The target is a methyltransferase family protein from Caminibacter pacificus.

Target sequence: MREFYEFIIPYLKGKTLLDIGCGSCRDVAFFTSLGFDVECVEPSIEFRKICSKKDSSIKIYNQKLPHIKLSKKYDVVTLIGVWMHLRKFYYVKAIENLKSLLKRKGVLILSFSTKKRDGFDSINTKNLKFLFLKNGFRLLKENISNDSLDRKIDWVTQVYILDKIT

Starting binder: QTKEEKKAKYEKKLEKLYKAYVKAVRKAEKQPPNSPKKKKTEKTLSKLDKKMGKVFKKMEKNGLLKTDLQ

Here is the predicted structure of the unmutated complex.
Amino acid sequence: MREFYEFIIPYLKGKTLLDIGCGSCRDVAFFTSLGFDVECVEPSIEFRKICSKKDSSIKIYNQKLPHIKLSKKYDVVTLIGVWMHLRKFYYVKAIENLKSLLKRKGVLILSFSTKKRDGFDSINTKNLKFLFLKNGFRLLKENISNDSLDRKIDWVTQVYILDKIT
Amino acid sequence: QTKEEKKAKYEKKLEKLYKAYVKAVRKAEKQPPNSPKKKKTEKTLSKLDKKMGKVFKKMEKNGLLKTDLQ
Repeated sequence: MREFYEFIIPYLKGKTLLDIGCGSCRDVAFFTSLGFDVECVEPSIEFRKICSKKDSSIKIYNQKLPHIKLSKKYDVVTLIGVWMHLRKFYYVKAIENLKSLLKRKGVLILSFSTKKRDGFDSINTKNLKFLFLKNGFRLLKENISNDSLDRKIDWVTQVYILDKIT
Repeated sequence: QTKEEKKAKYEKKLEKLYKAYVKAVRKAEKQPPNSPKKKKTEKTLSKLDKKMGKVFKKMEKNGLLKTDLQ
């Protein structure tokens, strides 16, 4: 996780951040330490309870991709360990949903595993980048790293900017 | 054929695949959950995704992509 944070830090700009699928809010604490106003989306009541015990001031929305409806837009949106749980059928709708959550020139950060999982297709990163490109995003950086505990698992980090509203 | 012309041909094919992909997504959104028709549309989406992957693989073999995916 330290390598991941070092990779994304140059792109963490602005004041507001939405962490989608924030879990127990470990990454939220990191983003808060950088001075962000951090809000969460987490559908699991158990994770929301854990996160709230750590910091009761964090706003946590009981919603999920691709159906997040919020009245504000963010400078940064993060999906850390989320995309591999999304069926390909929902990719376009999820990308449109993310577009609605970002300010113009806002930054989107995805981190996901490419390993095939039970009930889910593996992620083809070229296809995914193409879908984002067609939806007004531009890729700023991509990194591929191995899990330190299992070298057969590739973790991909992709950083996008919302460049076009078409 | 120049590299630029080969790239344009593949990009045109990707555009057609993307349009078909989005059309299938919109169709599936209107279909009843767990219906045979929705499952068939989901198979169509999977086939289109595989076709996109094949086009990108061909473009990579022809040197038409950046090699920054390491």

Every structure and outcome here is a computed view of the interface, not a laboratory measurement.

Q: If we swap in D49N, does the binder hold onto the target any differently?

A: Yes, its predicted hold is far weaker. On the binder's second helix, Asp49 forms a salt bridge with target Lys88 and hydrogen-bonds to target Asn127. Asparagine keeps the hydrogen bonding but gives up the charge pair, and binder Tyr21 also slips off target Leu131. Either loss may contribute. The starting design remains the incumbent, our best so far.

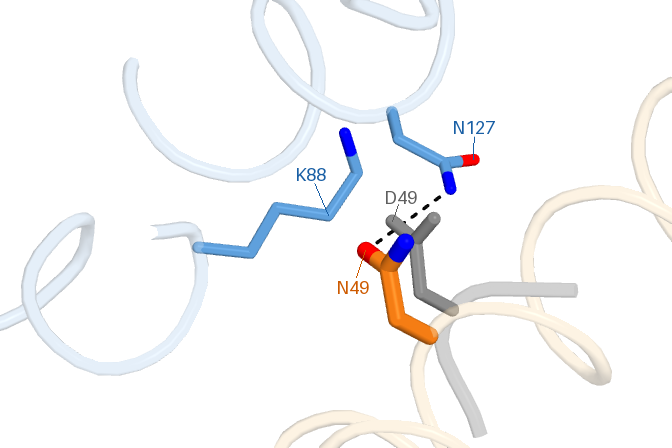
D49N beside target Lys88 and Asn127, with the old side chain gray, the new one orange and target residues blue. Throughout, dashed lines are the polar contacts of just the one model drawn; only those that persist from model to model count as bonds in the text.

Q: Could R26L/D49E/E60I boost the binder's affinity?

A: No, predicted binding drops sharply. Binder Arg26, Asp49 and Glu60 pair with target Glu96, Lys88 and Lys126, respectively. Leucine and isoleucine carry no charge, while glutamate keeps aspartate's charge on a longer arm. Disrupted pairing is a plausible cause, but the variant cannot be placed reliably, so its contacts are unknown.

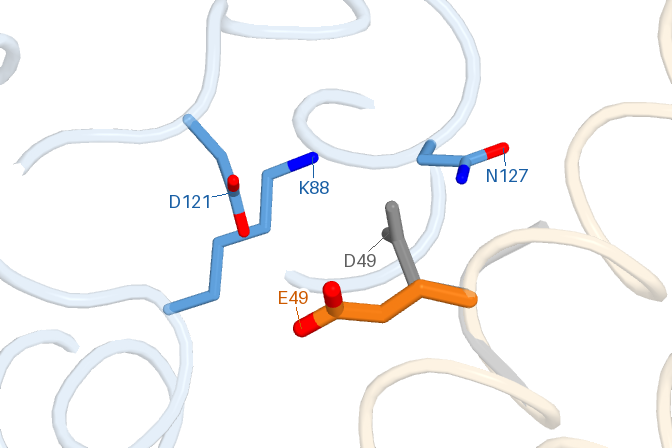
D49E overlaid on the incumbent's pose, with target Lys88, Asp121 and Asn127.

Q: If E15W/Y21I/E60D were made, would binding suffer?

A: Yes, it is predicted to suffer. Binder Trp15 rests against target Lys134 where Glu15 made a salt bridge, and the shorter Asp60 loses target Lys126. On the binder's first helix, Tyr21 hydrogen-bonds to the target's Lys88 backbone and lies against its Val92 and Leu131, whereas isoleucine only grazes Val92. Binder Met52 gains contacts, apparently too little to compensate, and no mutation can be blamed alone.

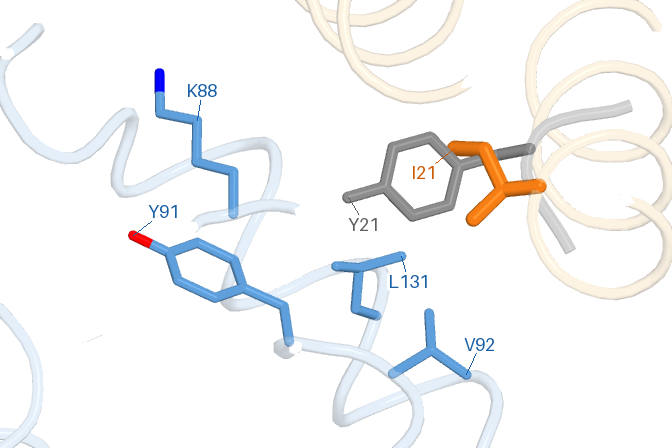
Y21I with target Lys88, Tyr91, Val92 and Leu131.

Q: Is F56E something I'd regret ordering?

A: Probably; modelled binding gets much worse. Phe56, on the binder's second helix, lies against target Lys126 and Phe130. Glutamate still reaches both, but a carboxylate is presumably a poor substitute for a nonpolar ring beside Phe130. Binder Tyr18 also loses its hydrogen bond to target Asn135, and binder Asp49 its salt bridge.

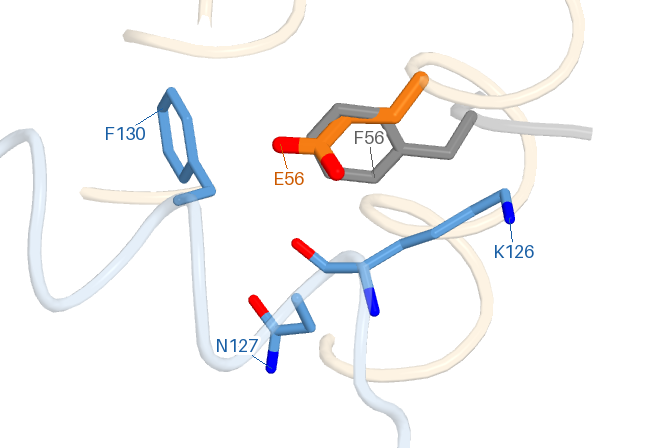
F56E with target Lys126, Asn127 and Phe130.

Q: Does the binder hold on any differently with E15P/R26E/E60V?

A: Yes, it is expected to lose much of its hold, and no trustworthy pose emerges. The original residues form salt bridges with target Lys134, Glu96 and Lys126. Proline may distort the first helix, binder Glu26 would face a like charge in target Glu96, and valine cannot pair with lysine. This step does not separate those effects.

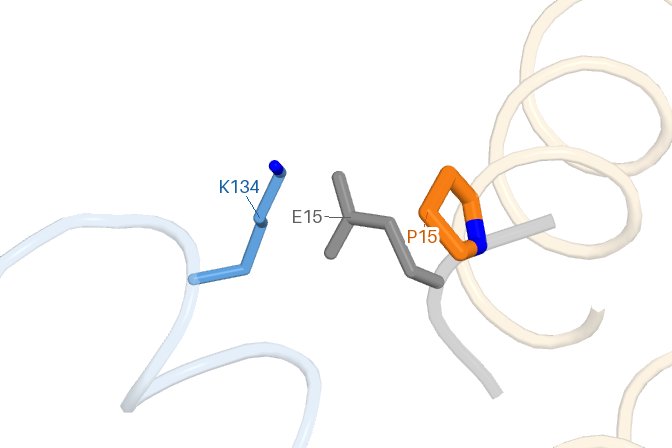
E15P with target Lys134.

Q: Could V25S boost affinity for the target?

A: Yes, it is predicted to boost binding. Val25, on the binder's first helix, only brushes target Phe89. Serine's hydroxyl hydrogen-bonds to that residue's backbone, which suggests that a small polar group suits this spot. Binder Glu29 also settles against target Lys93, and binder Met52 against target Asn127. V25S is carried forward in the new incumbent.

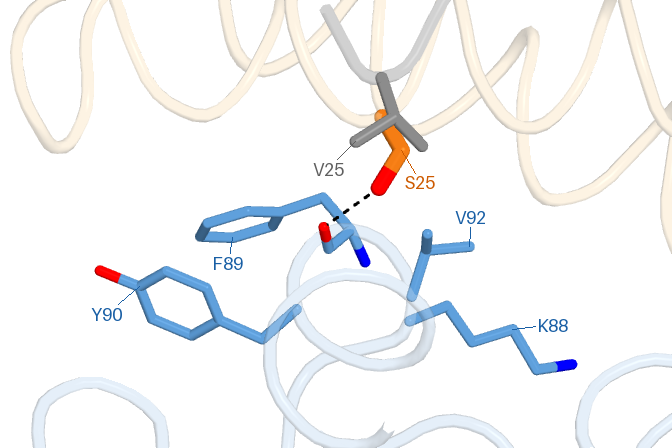
V25S with target Lys88, Phe89, Tyr90 and Val92.

Q: Would binding suffer if we made Y21R/E60L/D68E?

A: No, computed binding actually improves, and all three mutations join the incumbent. Binder Arg21 keeps tyrosine's hydrogen bond to the target's Lys88 backbone and its contact with target Leu131. In the binder's tail, Asp68 pairs with target Lys129 but sits near the negative target Glu142. Glu68 instead makes a backbone hydrogen bond with Lys129 and touches target Leu139, perhaps easing repulsion. Binder Leu60 has no lasting partner.

The credit belongs to the set, which wins despite losing the salt bridges of binder Glu60 and Asp49 and the hydrogen bond of binder Ser25. Asp49's pairing with target Lys88 is therefore not always essential.

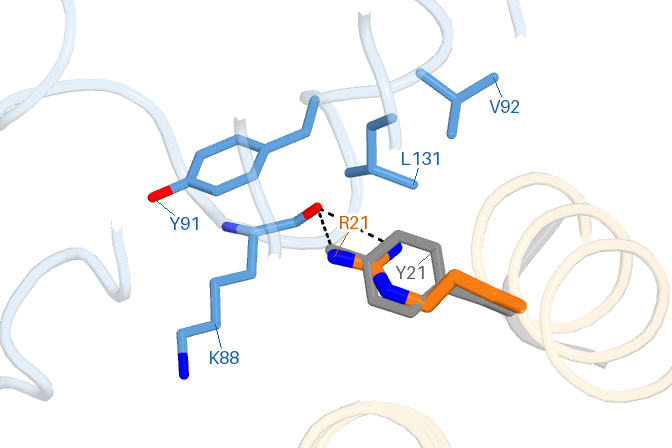
Y21R with target Lys88, Tyr91, Val92 and Leu131.

Q: Would I regret ordering E29K/K38Y/L69M?

A: Probably; predicted binding falls steeply. Binder Glu29 lies against target Phe89, Tyr90 and Lys93, binder Lys38 against Phe89, and binder Leu69 against target Lys129, Phe130 and Leu133. A new lysine might repel Lys93, and tyrosine might crowd Phe89, but without a dependable pose these remain guesses.

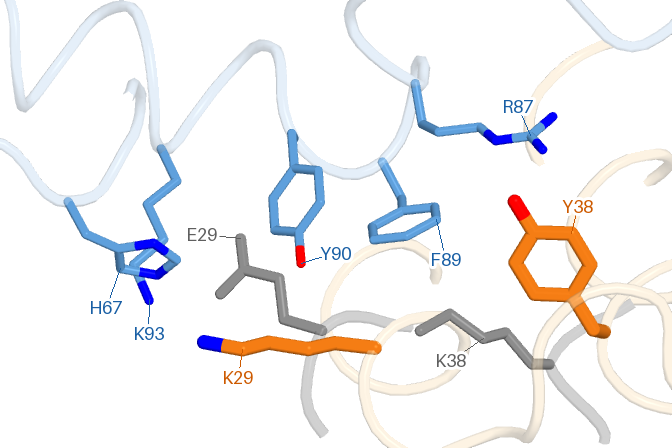
E29K/K38Y with target His67, Arg87, Phe89, Tyr90 and Lys93.

Q: If we swap in L45V, does the hold change?

A: Yes, the modelled hold is far weaker. Leu45 reaches from the binder's second helix to target Phe89, while the shorter valine misses that ring and merely skims target Lys88. Being hydrophobic seems insufficient without the reach, and valine is also less comfortable in a helix.

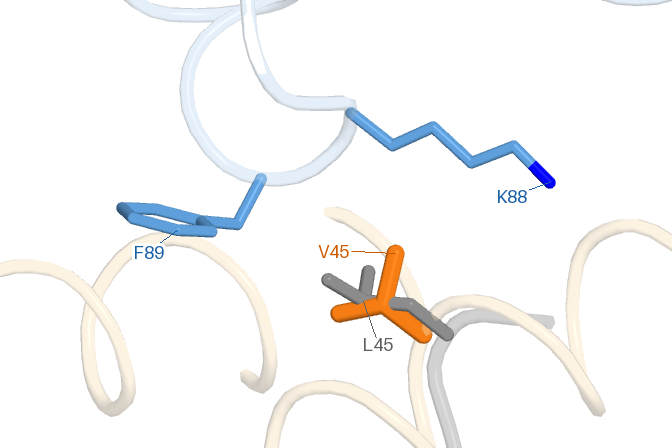
L45V with target Lys88 and Phe89.

Q: Could R21F/E29Q/S46N raise affinity?

A: No, predicted binding stays about level, so the incumbent stands. Binder Phe21 trades arginine's hydrogen bond for wider packing that includes target Val92. Binder Gln29 hydrogen-bonds to the target's Phe89 backbone but leaves its Lys93. Target Lys88 gains a hydrogen bond from binder Asn46 and regains its salt bridge with binder Asp49, while binder Met52 leaves target Phe130. The gains and losses may simply cancel.

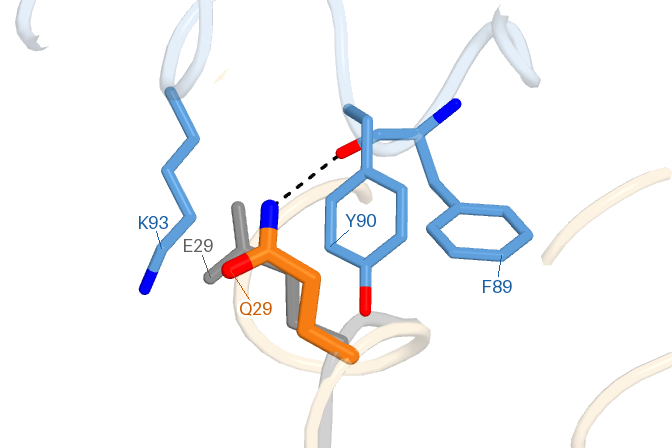
E29Q with target Phe89, Tyr90 and Lys93.

Q: If L14M/E29L/F56L were made, would binding suffer?

A: Yes, computed binding declines. Binder Met14 still meets target Phe130, and binder Leu29 keeps glutamate's partners. Binder Leu56 retains target Lys126 and Phe130 but no longer touches target Asn127, and binder Glu68 loses its backbone hydrogen bond. Removing the ring at binder position 56 may loosen the fit, though the companion mutations could also be responsible.

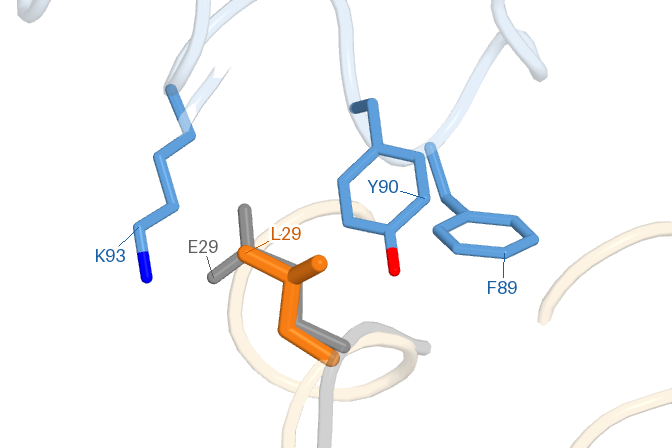
E29L with target Phe89, Tyr90 and Lys93.

Q: Is Y18L an order I'd regret, binding-wise?

A: Probably; binding is predicted to be much worse, with no reliable placement of the binder. Tyr18, on its first helix, nestles among target Phe130, Leu131 and Lys134 and hydrogen-bonds to target Asn135. Leucine has neither the broad ring nor the hydroxyl, so it likely removes an anchor.

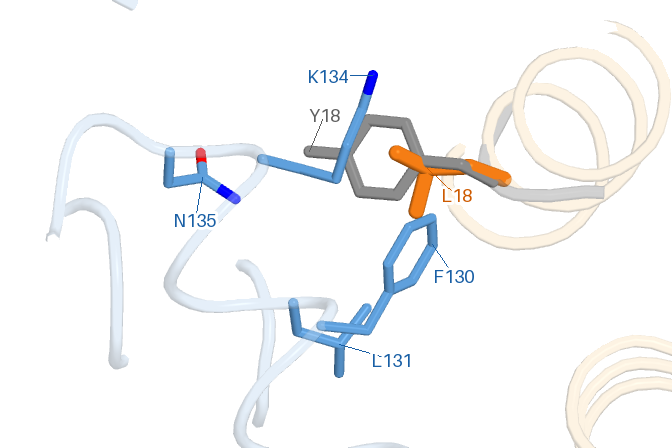
Y18L overlaid on the incumbent's pose, with target Phe130, Leu131, Lys134 and Asn135.

Q: With K66P swapped in, does the binder hold on differently?

A: Not really; the prediction is much as before, and the mutation is not kept. Position 66 lies in the binder's tail, where neither lysine nor proline makes lasting contact with the target. The loop seems to tolerate proline's rigidity without profiting from it.

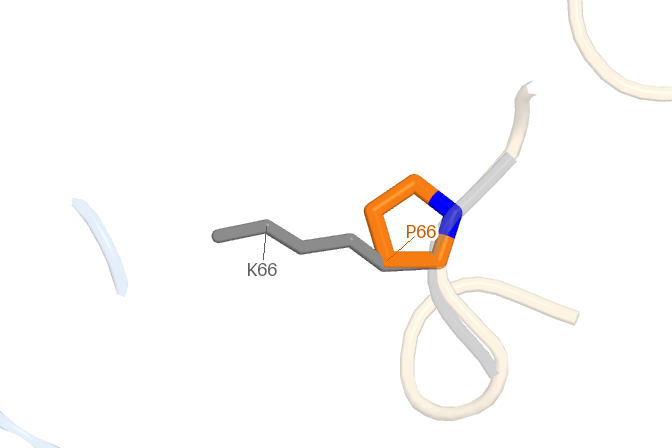
K66P, with no target residue near enough to be drawn.

Q: Could R21F/E29Q/L69I strengthen binding?

A: No, it is expected to stay roughly level, and the incumbent remains. Binder Phe21 lies against target Val92 and Leu131, binder Gln29 again bonds to the target's Phe89 backbone, and binder Asp49 recovers its salt bridge. Meanwhile, binder Ile69 and Glu68 lose their contacts with the target. Gains along the helices may offset that looser tail.

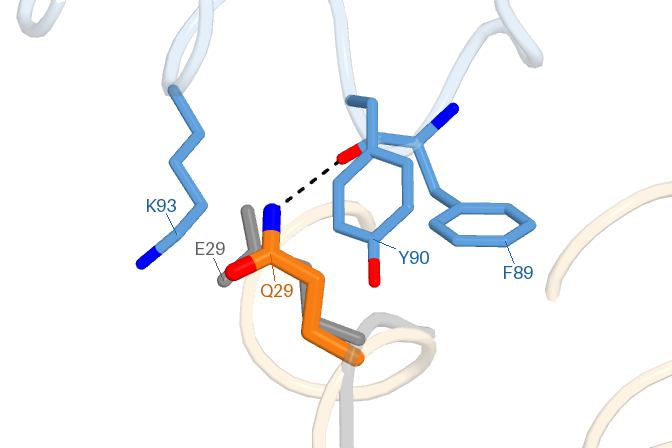
E29Q beside target Phe89, Tyr90 and Lys93.

Q: Would binding suffer with F56Y?

A: Yes, predicted binding suffers badly. Tyrosine adds only a hydroxyl and still touches target Lys126 and Phe130, but it loses target Asn127. Binder Tyr18 also comes off Phe130, and binder Glu68 loses its backbone hydrogen bond. Together with F56E, this suggests a snug site that tolerates polar groups poorly.

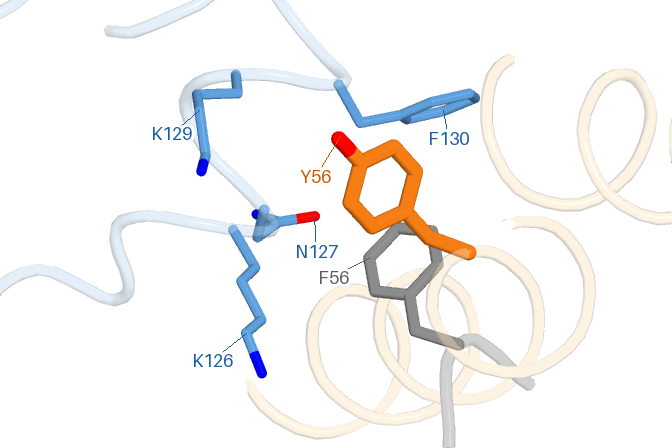
F56Y with target Lys126, Asn127, Lys129 and Phe130.

Q: Is L14Y something I'd regret ordering?

A: Probably; computed binding is far poorer. Leu14, on the binder's first helix, shares target Phe130 with binder Tyr18 and Phe56. A larger, more polar side chain may not fit that cluster, although the variant's pose is too uncertain to show it.

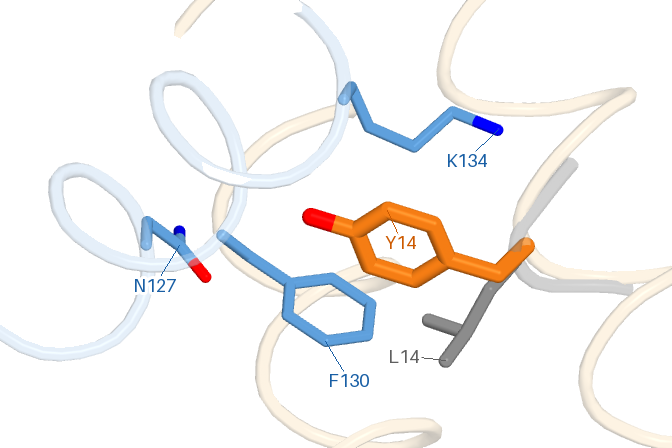
L14Y with target Asn127, Phe130 and Lys134.

Q: If we swap in K38Q, is the hold any different?

A: Not really; modelled binding is about the same, so the incumbent stays. From the binder's second helix, glutamine leans on target Phe89 as lysine does, suggesting that the positive charge is dispensable. Binder Asn34 gains a hydrogen bond to target Arg87, while binder Leu69 loses target Leu133.

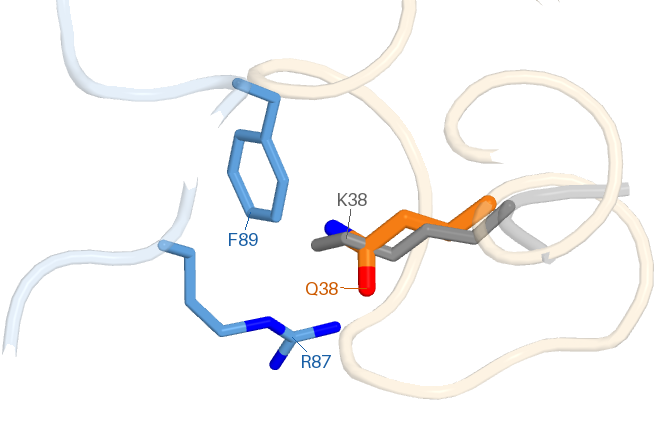
K38Q with target Arg87 and Phe89.

The best design overall carries Y21R/V25S/E60L/D68E. Its interface is modelled with confidence, and it is predicted to bind far better than the start.

Final binder: QTKEEKKAKYEKKLEKLYKARVKASRKAEKQPPNSPKKKKTEKTLSKLDKKMGKVFKKMLKNGLLKTELQ

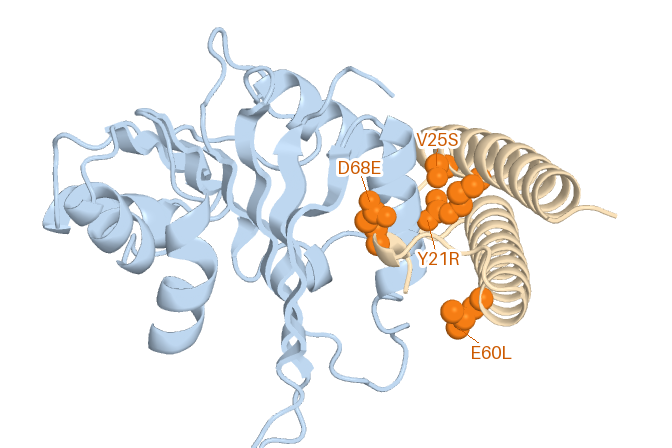
The final complex, with the target pale blue, the binder pale orange and side chains that differ from the start as orange spheres.

The predictions favor a binder that covers two aromatic residues on the target, Phe130 and Phe89. Around Phe130, they favor the binder's Leu14, Tyr18 with its ring and hydroxyl, and the plain nonpolar ring of Phe56, supported by Met52 and Leu69. Around Phe89, they favor the reach of binder Leu45 and a small polar serine at position 25, while position 38 accepts lysine or glutamine.

Around these patches, the favored binder keeps Glu15 opposite target Lys134, Arg26 opposite target Glu96 and Asp49 beside target Asn127, though only Asp49 is tested alone. Binder Arg21, Leu60 and Glu68 are favored as a set, and phenylalanine at 21 with glutamine at 29 is tolerated in the combinations tried.

The changes to avoid in the binder, by these predictions, are a polar group at 56, tyrosine's bulk at 14, a smaller aliphatic side chain at 18 or 45, and asparagine at 49. Combinations that reverse the charge at 26 or 29 also fare poorly.